Designing a minibinder against ribosomal protein bS16

The starting design is a 70-residue helical minibinder that rests its third and fourth helices against bS16, a small ribosomal subunit protein from Actinomycetota. All structures and outcomes here come from a predictive model, and real binding may differ.

Target sequence: MSVKLRLTRVGKTKQPHYRIVAADTRSARDGRFLEIVGNYHPQSEPSALTVDNEKAMKWLKQGALPSDRVKKLLEISGVWAEFTASKKSK

Starting binder sequence: YHYYYFKRILKLNKKEFKKFYKDLEKKAKKKGLSKKELKDMKIVFEDAHDTPESPGSINDVLSFMKDVGL

The predicted pose of the binder on its target:
């Protein structure tokens, strides 16, 4: 599968934040993504992270590979632990 | 031409990319980027380097460079 879970940079002038997206690496659509699965605001106080567990689990179970940063975010949210447990379970 | 330059940068191996990033970080500090901007730069470039085939990776790098004037 050529889908990656990556961060796409968004935000206002000096207040950048990120969306966690599923993106097909074969796409030629100017960086279009398949689906938004979360939001990450590393510079807010406190740092904000929102992950749609159902969407993230869907892509992970289909074999999508997260970037290193996204994997760390999924570990923080608990989705990565849930995913690895689902692989060990039956 | 900056597009193709960064396209090649994102396809460097990790060792070569780290050397490039150290030089970029020095330039950014000389230009006066804040700690917050340096954190943003690290997130953008490392995530893009992890997903170099994604068209969005190059776009995010170019957008960052434009925002900070490097």
């Amino acid at each position: 599968m050529s889908v990656k879970l990556r961060l796409t940079r968004v935000g206002k002038t000096k207040q950048p934040h990120y969306r966690i997206v599923a993106a097909d690496t074969r796409s030629a659509r100017d960086g279009r993504f398949l689906e938004i699965v979360g939001n990450y605001h590393p510079q807010s106080e406190p740092s904000a992270l929102t992950v749609d567990n159902e969407k993230a689990m869907k892509w992970l179970k289909q074999g999508a590979l997260p970037s290193d940063r996204v994997k760390k975010l999924l570990e923080i949210s608990g989705v990565w632990a849930e995913f690895t447990a689902s692989k060990k379970s039956k | 031409y900056h597009y193709y330059y960064f396209k090649r940068i994102l396809k460097l191996n990790k060792k070569e990319f780290k050397k490039f990033y150290k030089d970029l970080e020095k330039k950014a500090k000389k230009k006066g980027l804040s700690k917050k901007e340096l954190k943003d730069m690290k997130i953008v470039f490392e995530d893009a380097h992890d997903t170099p085939e994604s068209p969005g990776s190059i776009n995010d790098v170019l957008s960052f460079m434009k925002d900070v004037g490097l």

The binder's third helix runs from the target's Pro42 and Gln43, past Tyr18, to Ser67 and Asp68. Its fourth lies beside the target's Arg6 and Arg9. Binder Asp47 and Asp60 form salt bridges with Arg6, while Asp40 and Asp67 pair with Arg9. Each round alters the working design, the best binder so far, which begins as this one.

1. Asp47Ile/Pro55Tyr replaces an aspartate that pairs with target Arg6 and hydrogen-bonds to Ser67 and the Leu7 backbone, along with a proline resting on target Gly31. Predicted affinity falls sharply, and the pair is dropped. The model cannot place the binder reliably. Isoleucine can make none of the aspartate's polar bonds, though the bulky tyrosine may also contribute.

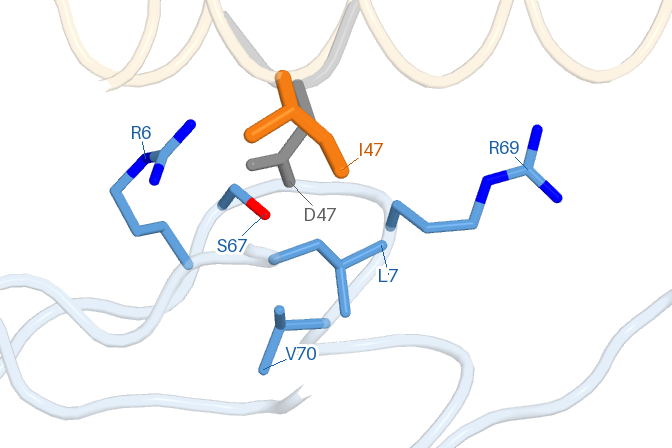
Asp47Ile, overlaid on the earlier pose near target Arg6, Leu7 and Ser67, with the old side chain gray, the new one orange and target residues blue. Dashes in these pictures mark polar contacts in a single prediction; some don't hold up in repeat predictions, and the text doesn't count them.

2. In Lys36Leu/Glu37Lys, the original lysine lies against target Gln43 and bonds to it through the backbone, while the glutamate has no lasting partner. The modelled interaction gets weaker, so neither is kept. The binder sits differently: its Lys37 pairs with target Glu45 and bonds to the Pro42 and Ser44 backbones, while its Leu36 only grazes Pro46 and Ser47. The new salt bridge may favor a poorer overall arrangement.

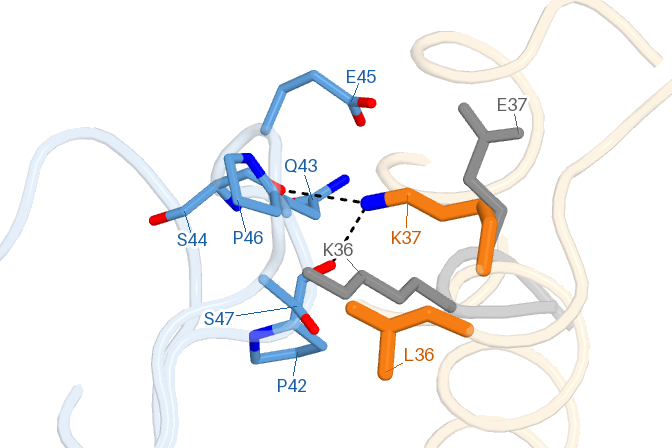
Lys36Leu/Glu37Lys, with the binders superimposed beside target Pro42 through Ser47.

3. Pro55Asn changes only the proline on target Gly31. Predicted affinity holds steady, and the working design stands. The asparagine hydrogen-bonds to the target's Ala28 backbone, apparently an even trade.

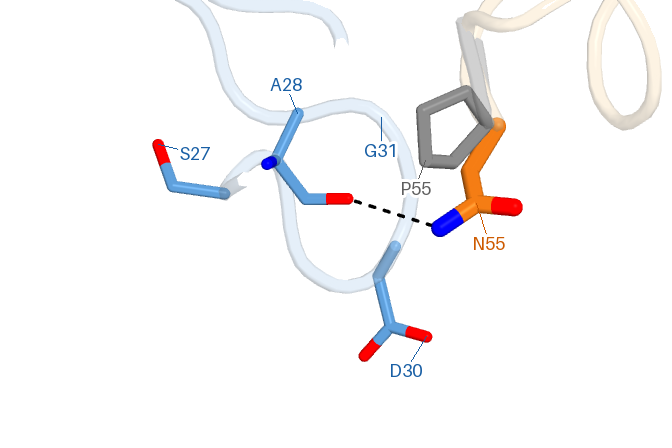
Pro55Asn near target Ala28 and Gly31.

4. Glu37Lys/Asp60Glu reverses the charge of the unpartnered glutamate and lengthens the aspartate that holds target Arg6 and the Arg9 backbone. This is computed to be strongly unfavorable and is discarded. No dependable pose emerges. Glutamate keeps the charge but may overreach the aspartate's partners, although Lys37, also present in round 2, could be responsible.

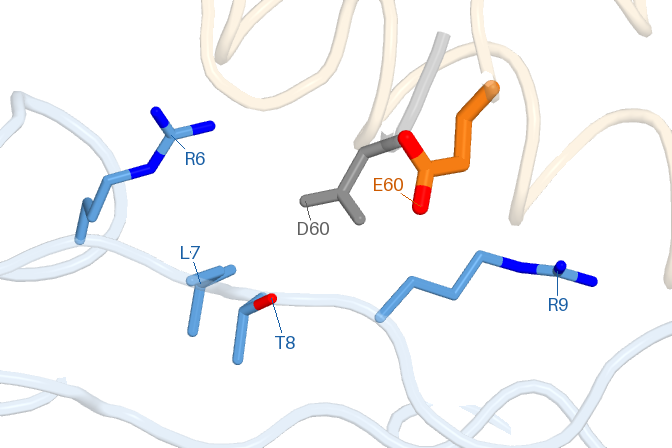
Asp60Glu beside target Arg6 through Arg9.

5. Lys39Arg/Phe64Trp enlarges a lysine bonded to the target's Pro42 backbone and a phenylalanine lying on target Arg9. The modelled interaction is about as strong as before, and neither is adopted. Binder Arg39 rests on Pro42 and Gln43, while Trp64 merely brushes Arg9 and Thr13. Binder Ser63 gains a hydrogen bond to Arg9 as Val44 leaves target Tyr18, so gains and losses may cancel.

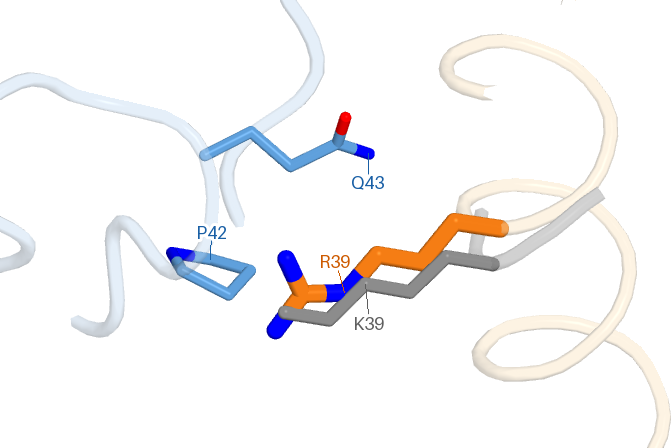
Lys39Arg beside target Pro42 and Gln43.

6. Ile43Glu/Ser63Gln alters an isoleucine seated on target Tyr18 and Pro42, and a serine at the fringe of target Arg9. The pair is predicted to diminish binding greatly and is set aside. The binder's placement becomes uncertain. Burying a charge against those rings is a plausible cost, but the glutamine's share is unknown.

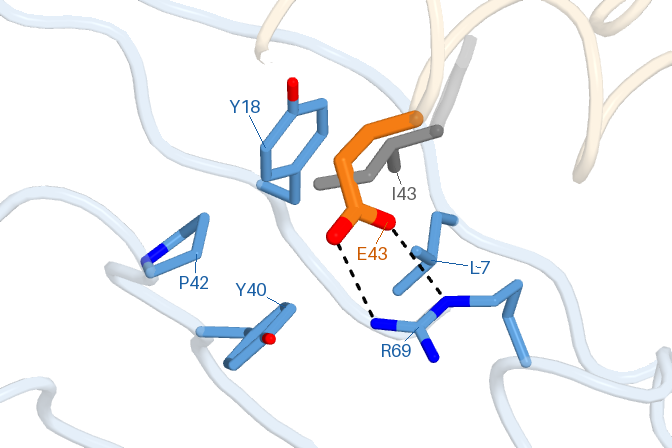
Ile43Glu among target Leu7, Tyr18, Pro42 and Arg69.

7. Lys36Ile/Phe64Leu revisits the lysine on target Gln43 and the phenylalanine on target Arg9. Predicted affinity rises, and both enter the working design. Binder Ile36 keeps the Gln43 contacts and adds target Pro16, while Leu64 still lies on Arg9. Binder Lys39 moves from its Pro42 bond onto Gln43, and Val44 leaves Tyr18. These aliphatic side chains may fit better, though neither can be credited separately.

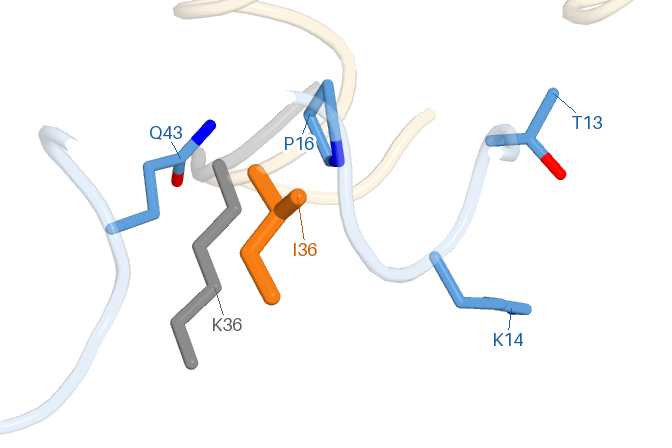
Lys36Ile near target Pro16 and Gln43.

8. Ile36Ala trims the isoleucine that touches target Pro16 and Gln43. The change is computed to be neutral, and isoleucine stays. Alanine retains only the backbone hydrogen bond to Gln43. The side-chain packing therefore seems dispensable, suggesting that round 7 owed more to Leu64 or to removing the lysine.

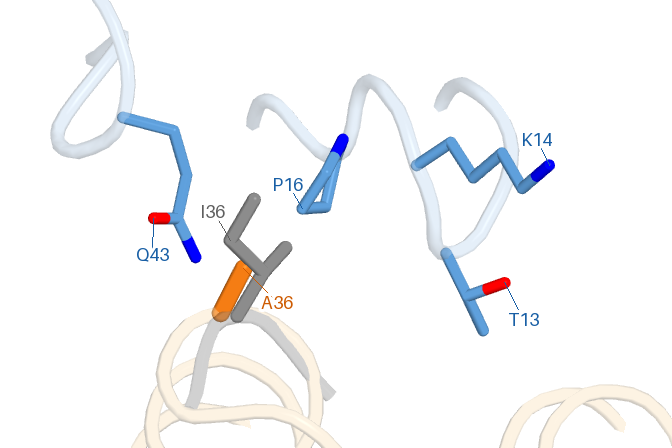
Ile36Ala near target Pro16 and Gln43.

9. Gly56Pro/Asp67Asn replaces a glycine skimming target Arg6 and Gly31, and an aspartate that pairs with target Arg9 and touches Thr13. The modelled interaction gets much weaker, and both are rejected. The model finds no convincing placement. Asparagine gives up the charge, and proline could crowd the target or strain the helix; either might suffice.

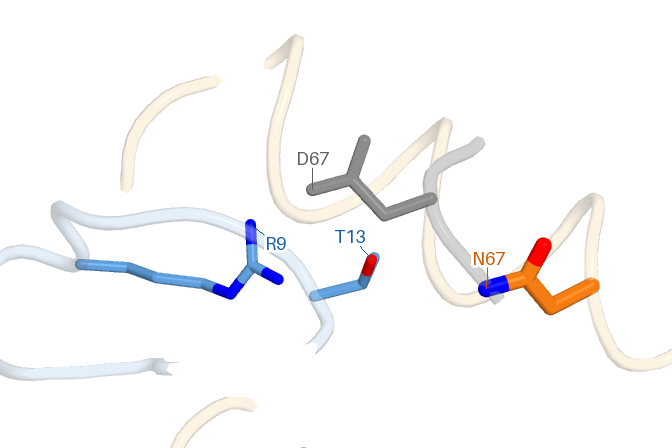
Asp67Asn, overlaid on the earlier pose beside target Arg9 and Thr13.

10. Ile43Trp/Asp47Asn changes the isoleucine, now against target Tyr18 and Arg69, and the aspartate engaging target Arg6, Leu7 and Ser67. Predicted affinity falls steeply, leaving the working design in place. No trustworthy pose is available to inspect. Tryptophan may be too large, and asparagine is a poorer hydrogen-bond acceptor than a charged carboxylate.

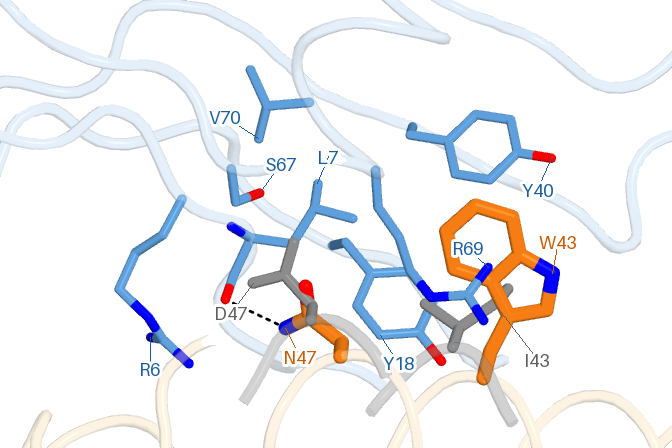
Ile43Trp/Asp47Asn among target Arg6, Leu7, Tyr18, Ser67 and Arg69.

11. Ile43Leu/Asn59Glu reshapes the same isoleucine and replaces an asparagine bonded to the target's Arg29 backbone. This is computed to be unfavorable and is not retained. Binder Leu43 keeps Tyr18 and Arg69, and Pro55 gains target Ala23 and Asp24, but Glu59 finds no regular partner. Its charge may be unwelcome near target Asp30, though leucine's different branching could also matter.

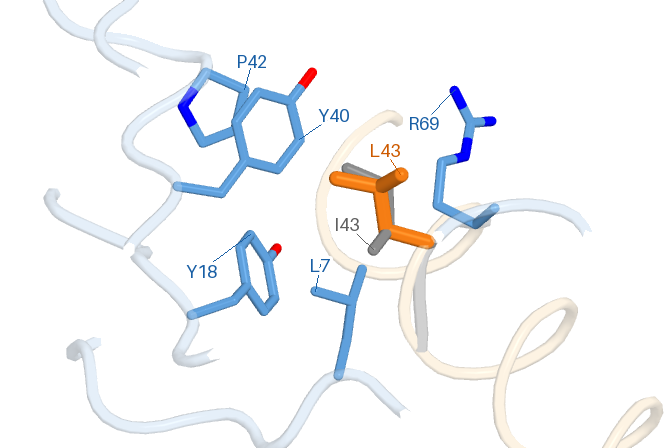
Ile43Leu among target Leu7, Tyr18 and Arg69.

12. Glu53Ile replaces a loop glutamate that only grazes target Thr25. The substitution is predicted to diminish binding severely, so glutamate remains. Isoleucine makes the same faint contact, while binder Lys39 loses target Gln43 and Ile43 loses Arg69. The local contacts do not explain so large an effect; the loop may need an acidic or less hydrophobic residue.

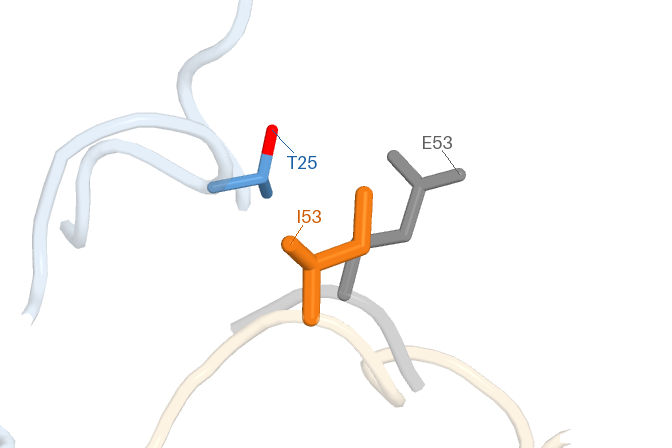
Glu53Ile beside target Thr25.

13. Ile36Trp/Asp47Ile enlarges the residue on target Pro16 and Gln43 and removes the carboxylate serving target Arg6, Leu7 and Ser67. The modelled interaction gets far weaker, and the pair is abandoned. The binder shifts, putting its Trp36 on Pro42 and Gln43 and its Ile47 on Leu7, Thr8 and Tyr18. Binder Lys39 leaves Gln43, and Asp50 loses its bond to the target's Asp68 backbone. Nonpolar packing seems a poor replacement for the aspartate's bonds, although Asp47 is never changed alone.

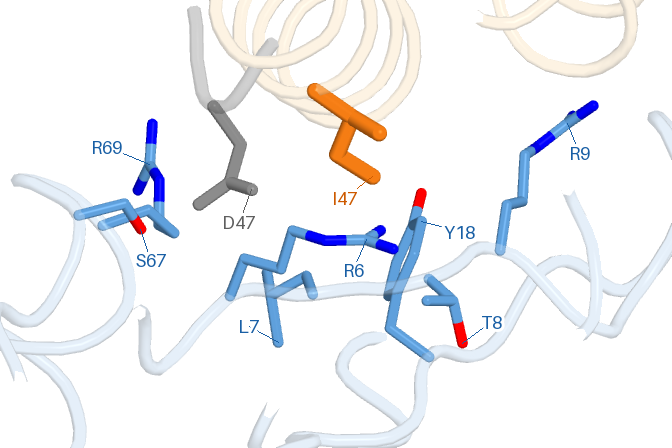
Asp47Ile among target Arg6, Leu7, Thr8, Tyr18 and Ser67.

14. Ser57Ala removes a hydroxyl that hydrogen-bonds to target Arg6. Predicted affinity is essentially unchanged, and serine is retained. Alanine hardly reaches the arginine, whose acidic partners probably make this bond redundant.

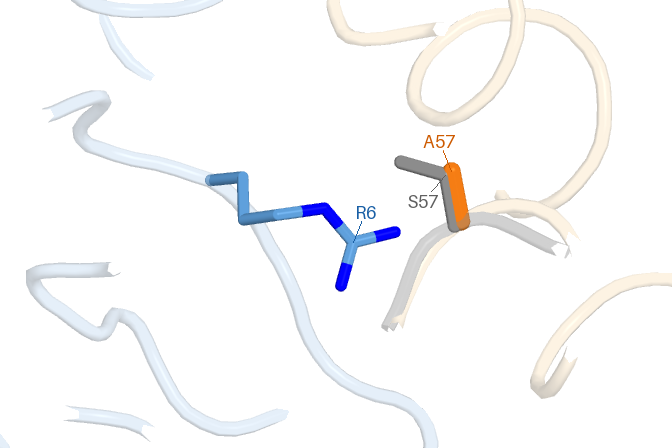
Ser57Ala beside target Arg6.

15. Asn59Leu changes the asparagine bonded to the target's Arg29 backbone, this time alone. It is predicted to boost binding and joins the working design. Leucine lies against target Asp30, while binder Asp47 loses its salt bridge to Arg6. Covering this target loop with an uncharged side chain seems worth more than the hydrogen bond, consistent with glutamate's showing in round 11.

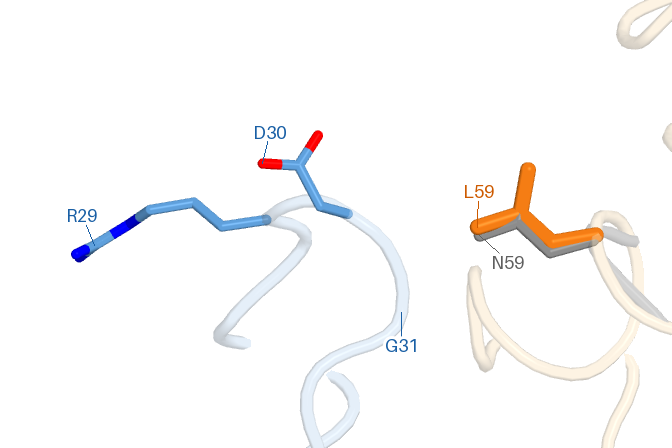
Asn59Leu beside target Arg29, Asp30 and Gly31.

16. Pro52Ala/Glu53Asp alters a loop proline with no steady target contact and the glutamate, which now rests on target Thr25. The modelled interaction gets stronger, and both are carried forward. Binder Asp53 keeps Thr25 and forms a salt bridge with target Lys4, while Ala52 remains unpartnered. Binder Thr51 gains target Ser67, and Asp60 loses packing on Thr8 and Arg9. The shorter acid may be better placed, or removing proline may let the loop settle.

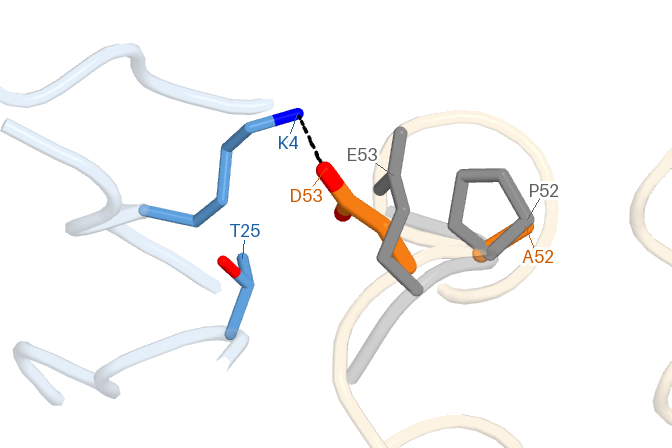
Pro52Ala/Glu53Asp near target Lys4 and Thr25.

17. Tyr4Glu replaces a first-helix tyrosine that lies against target Arg29 and hydrogen-bonds to it. Predicted affinity hardly moves, and tyrosine stays. Glutamate scarcely touches the arginine, suggesting that this contact contributes little.

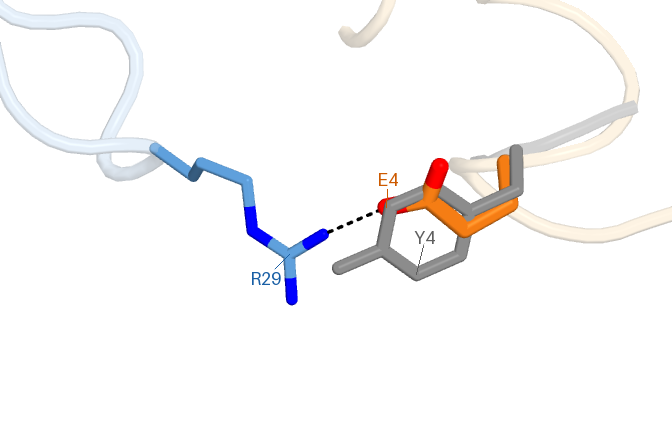
Tyr4Glu beside target Arg29.

18. Tyr4Glu/Asn13Pro changes that tyrosine on target Arg29 together with a loop asparagine lacking a steady target partner. The pair is computed to be neutral and is not taken up. Binder Glu4 now forms a salt bridge with Arg29, while Pro13 makes no lasting contact. A charge pair that is probably exposed to water may add little.

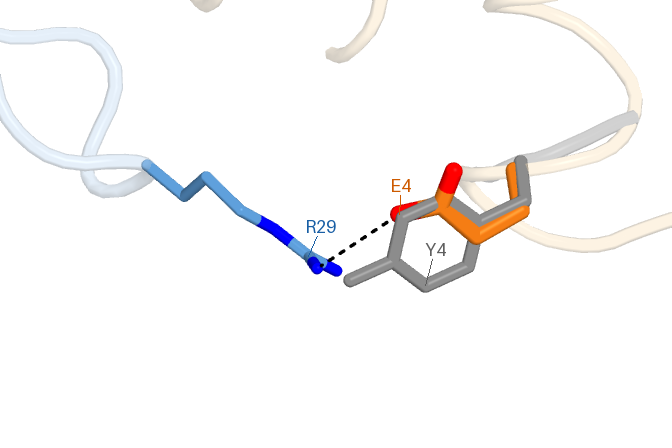
Tyr4Glu beside target Arg29, in the variant that includes Asn13Pro.

The best design is the one from round 16, carrying Lys36Ile/Pro52Ala/Glu53Asp/Asn59Leu/Phe64Leu. Its predicted affinity is far above that of the starting design, and its interface is modelled with confidence.

Final binder sequence: YHYYYFKRILKLNKKEFKKFYKDLEKKAKKKGLSKIELKDMKIVFEDAHDTADSPGSILDVLSLMKDVGL

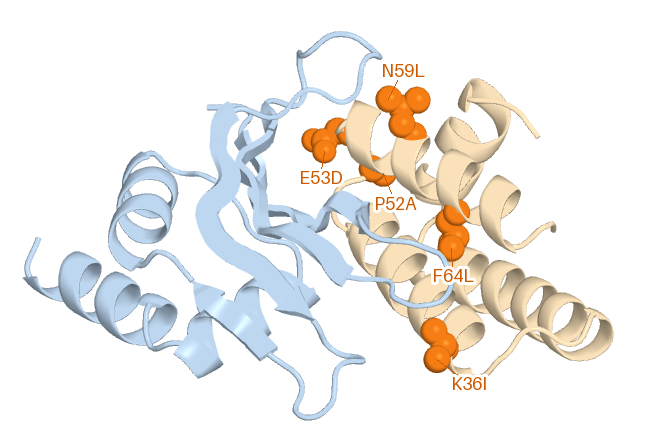
The final complex, with the target pale blue, the binder pale orange and side chains that differ from the start as orange spheres.

Against this target, the predictions favor short acidic side chains facing its basic strand. Binder Asp40 and Asp67 pair with target Arg9, Asp60 with Arg6, and Asp53 with Lys4. Binder Asp47 bonds to the target's Leu7 backbone and Ser67, which may matter more than its original salt bridge. Among these positions, only 53 is changed alone and 40 is untested, so their individual weights are uncertain.

Around those charges, the predictions favor medium aliphatic residues: binder Ile43 on target Tyr18, Pro42 and Arg69, Leu59 on Asp30, and Leu64 along Arg9. Binder position 36 tolerates isoleucine or alanine, and positions 4, 55 and 57 also allow some variation.

The model argues most directly against isoleucine at binder position 53. Paired substitutions also caution against removing the carboxylates at 47 or 67, lengthening Asp60, putting charge or bulk at 43, and introducing Lys37, Pro56 or Glu59.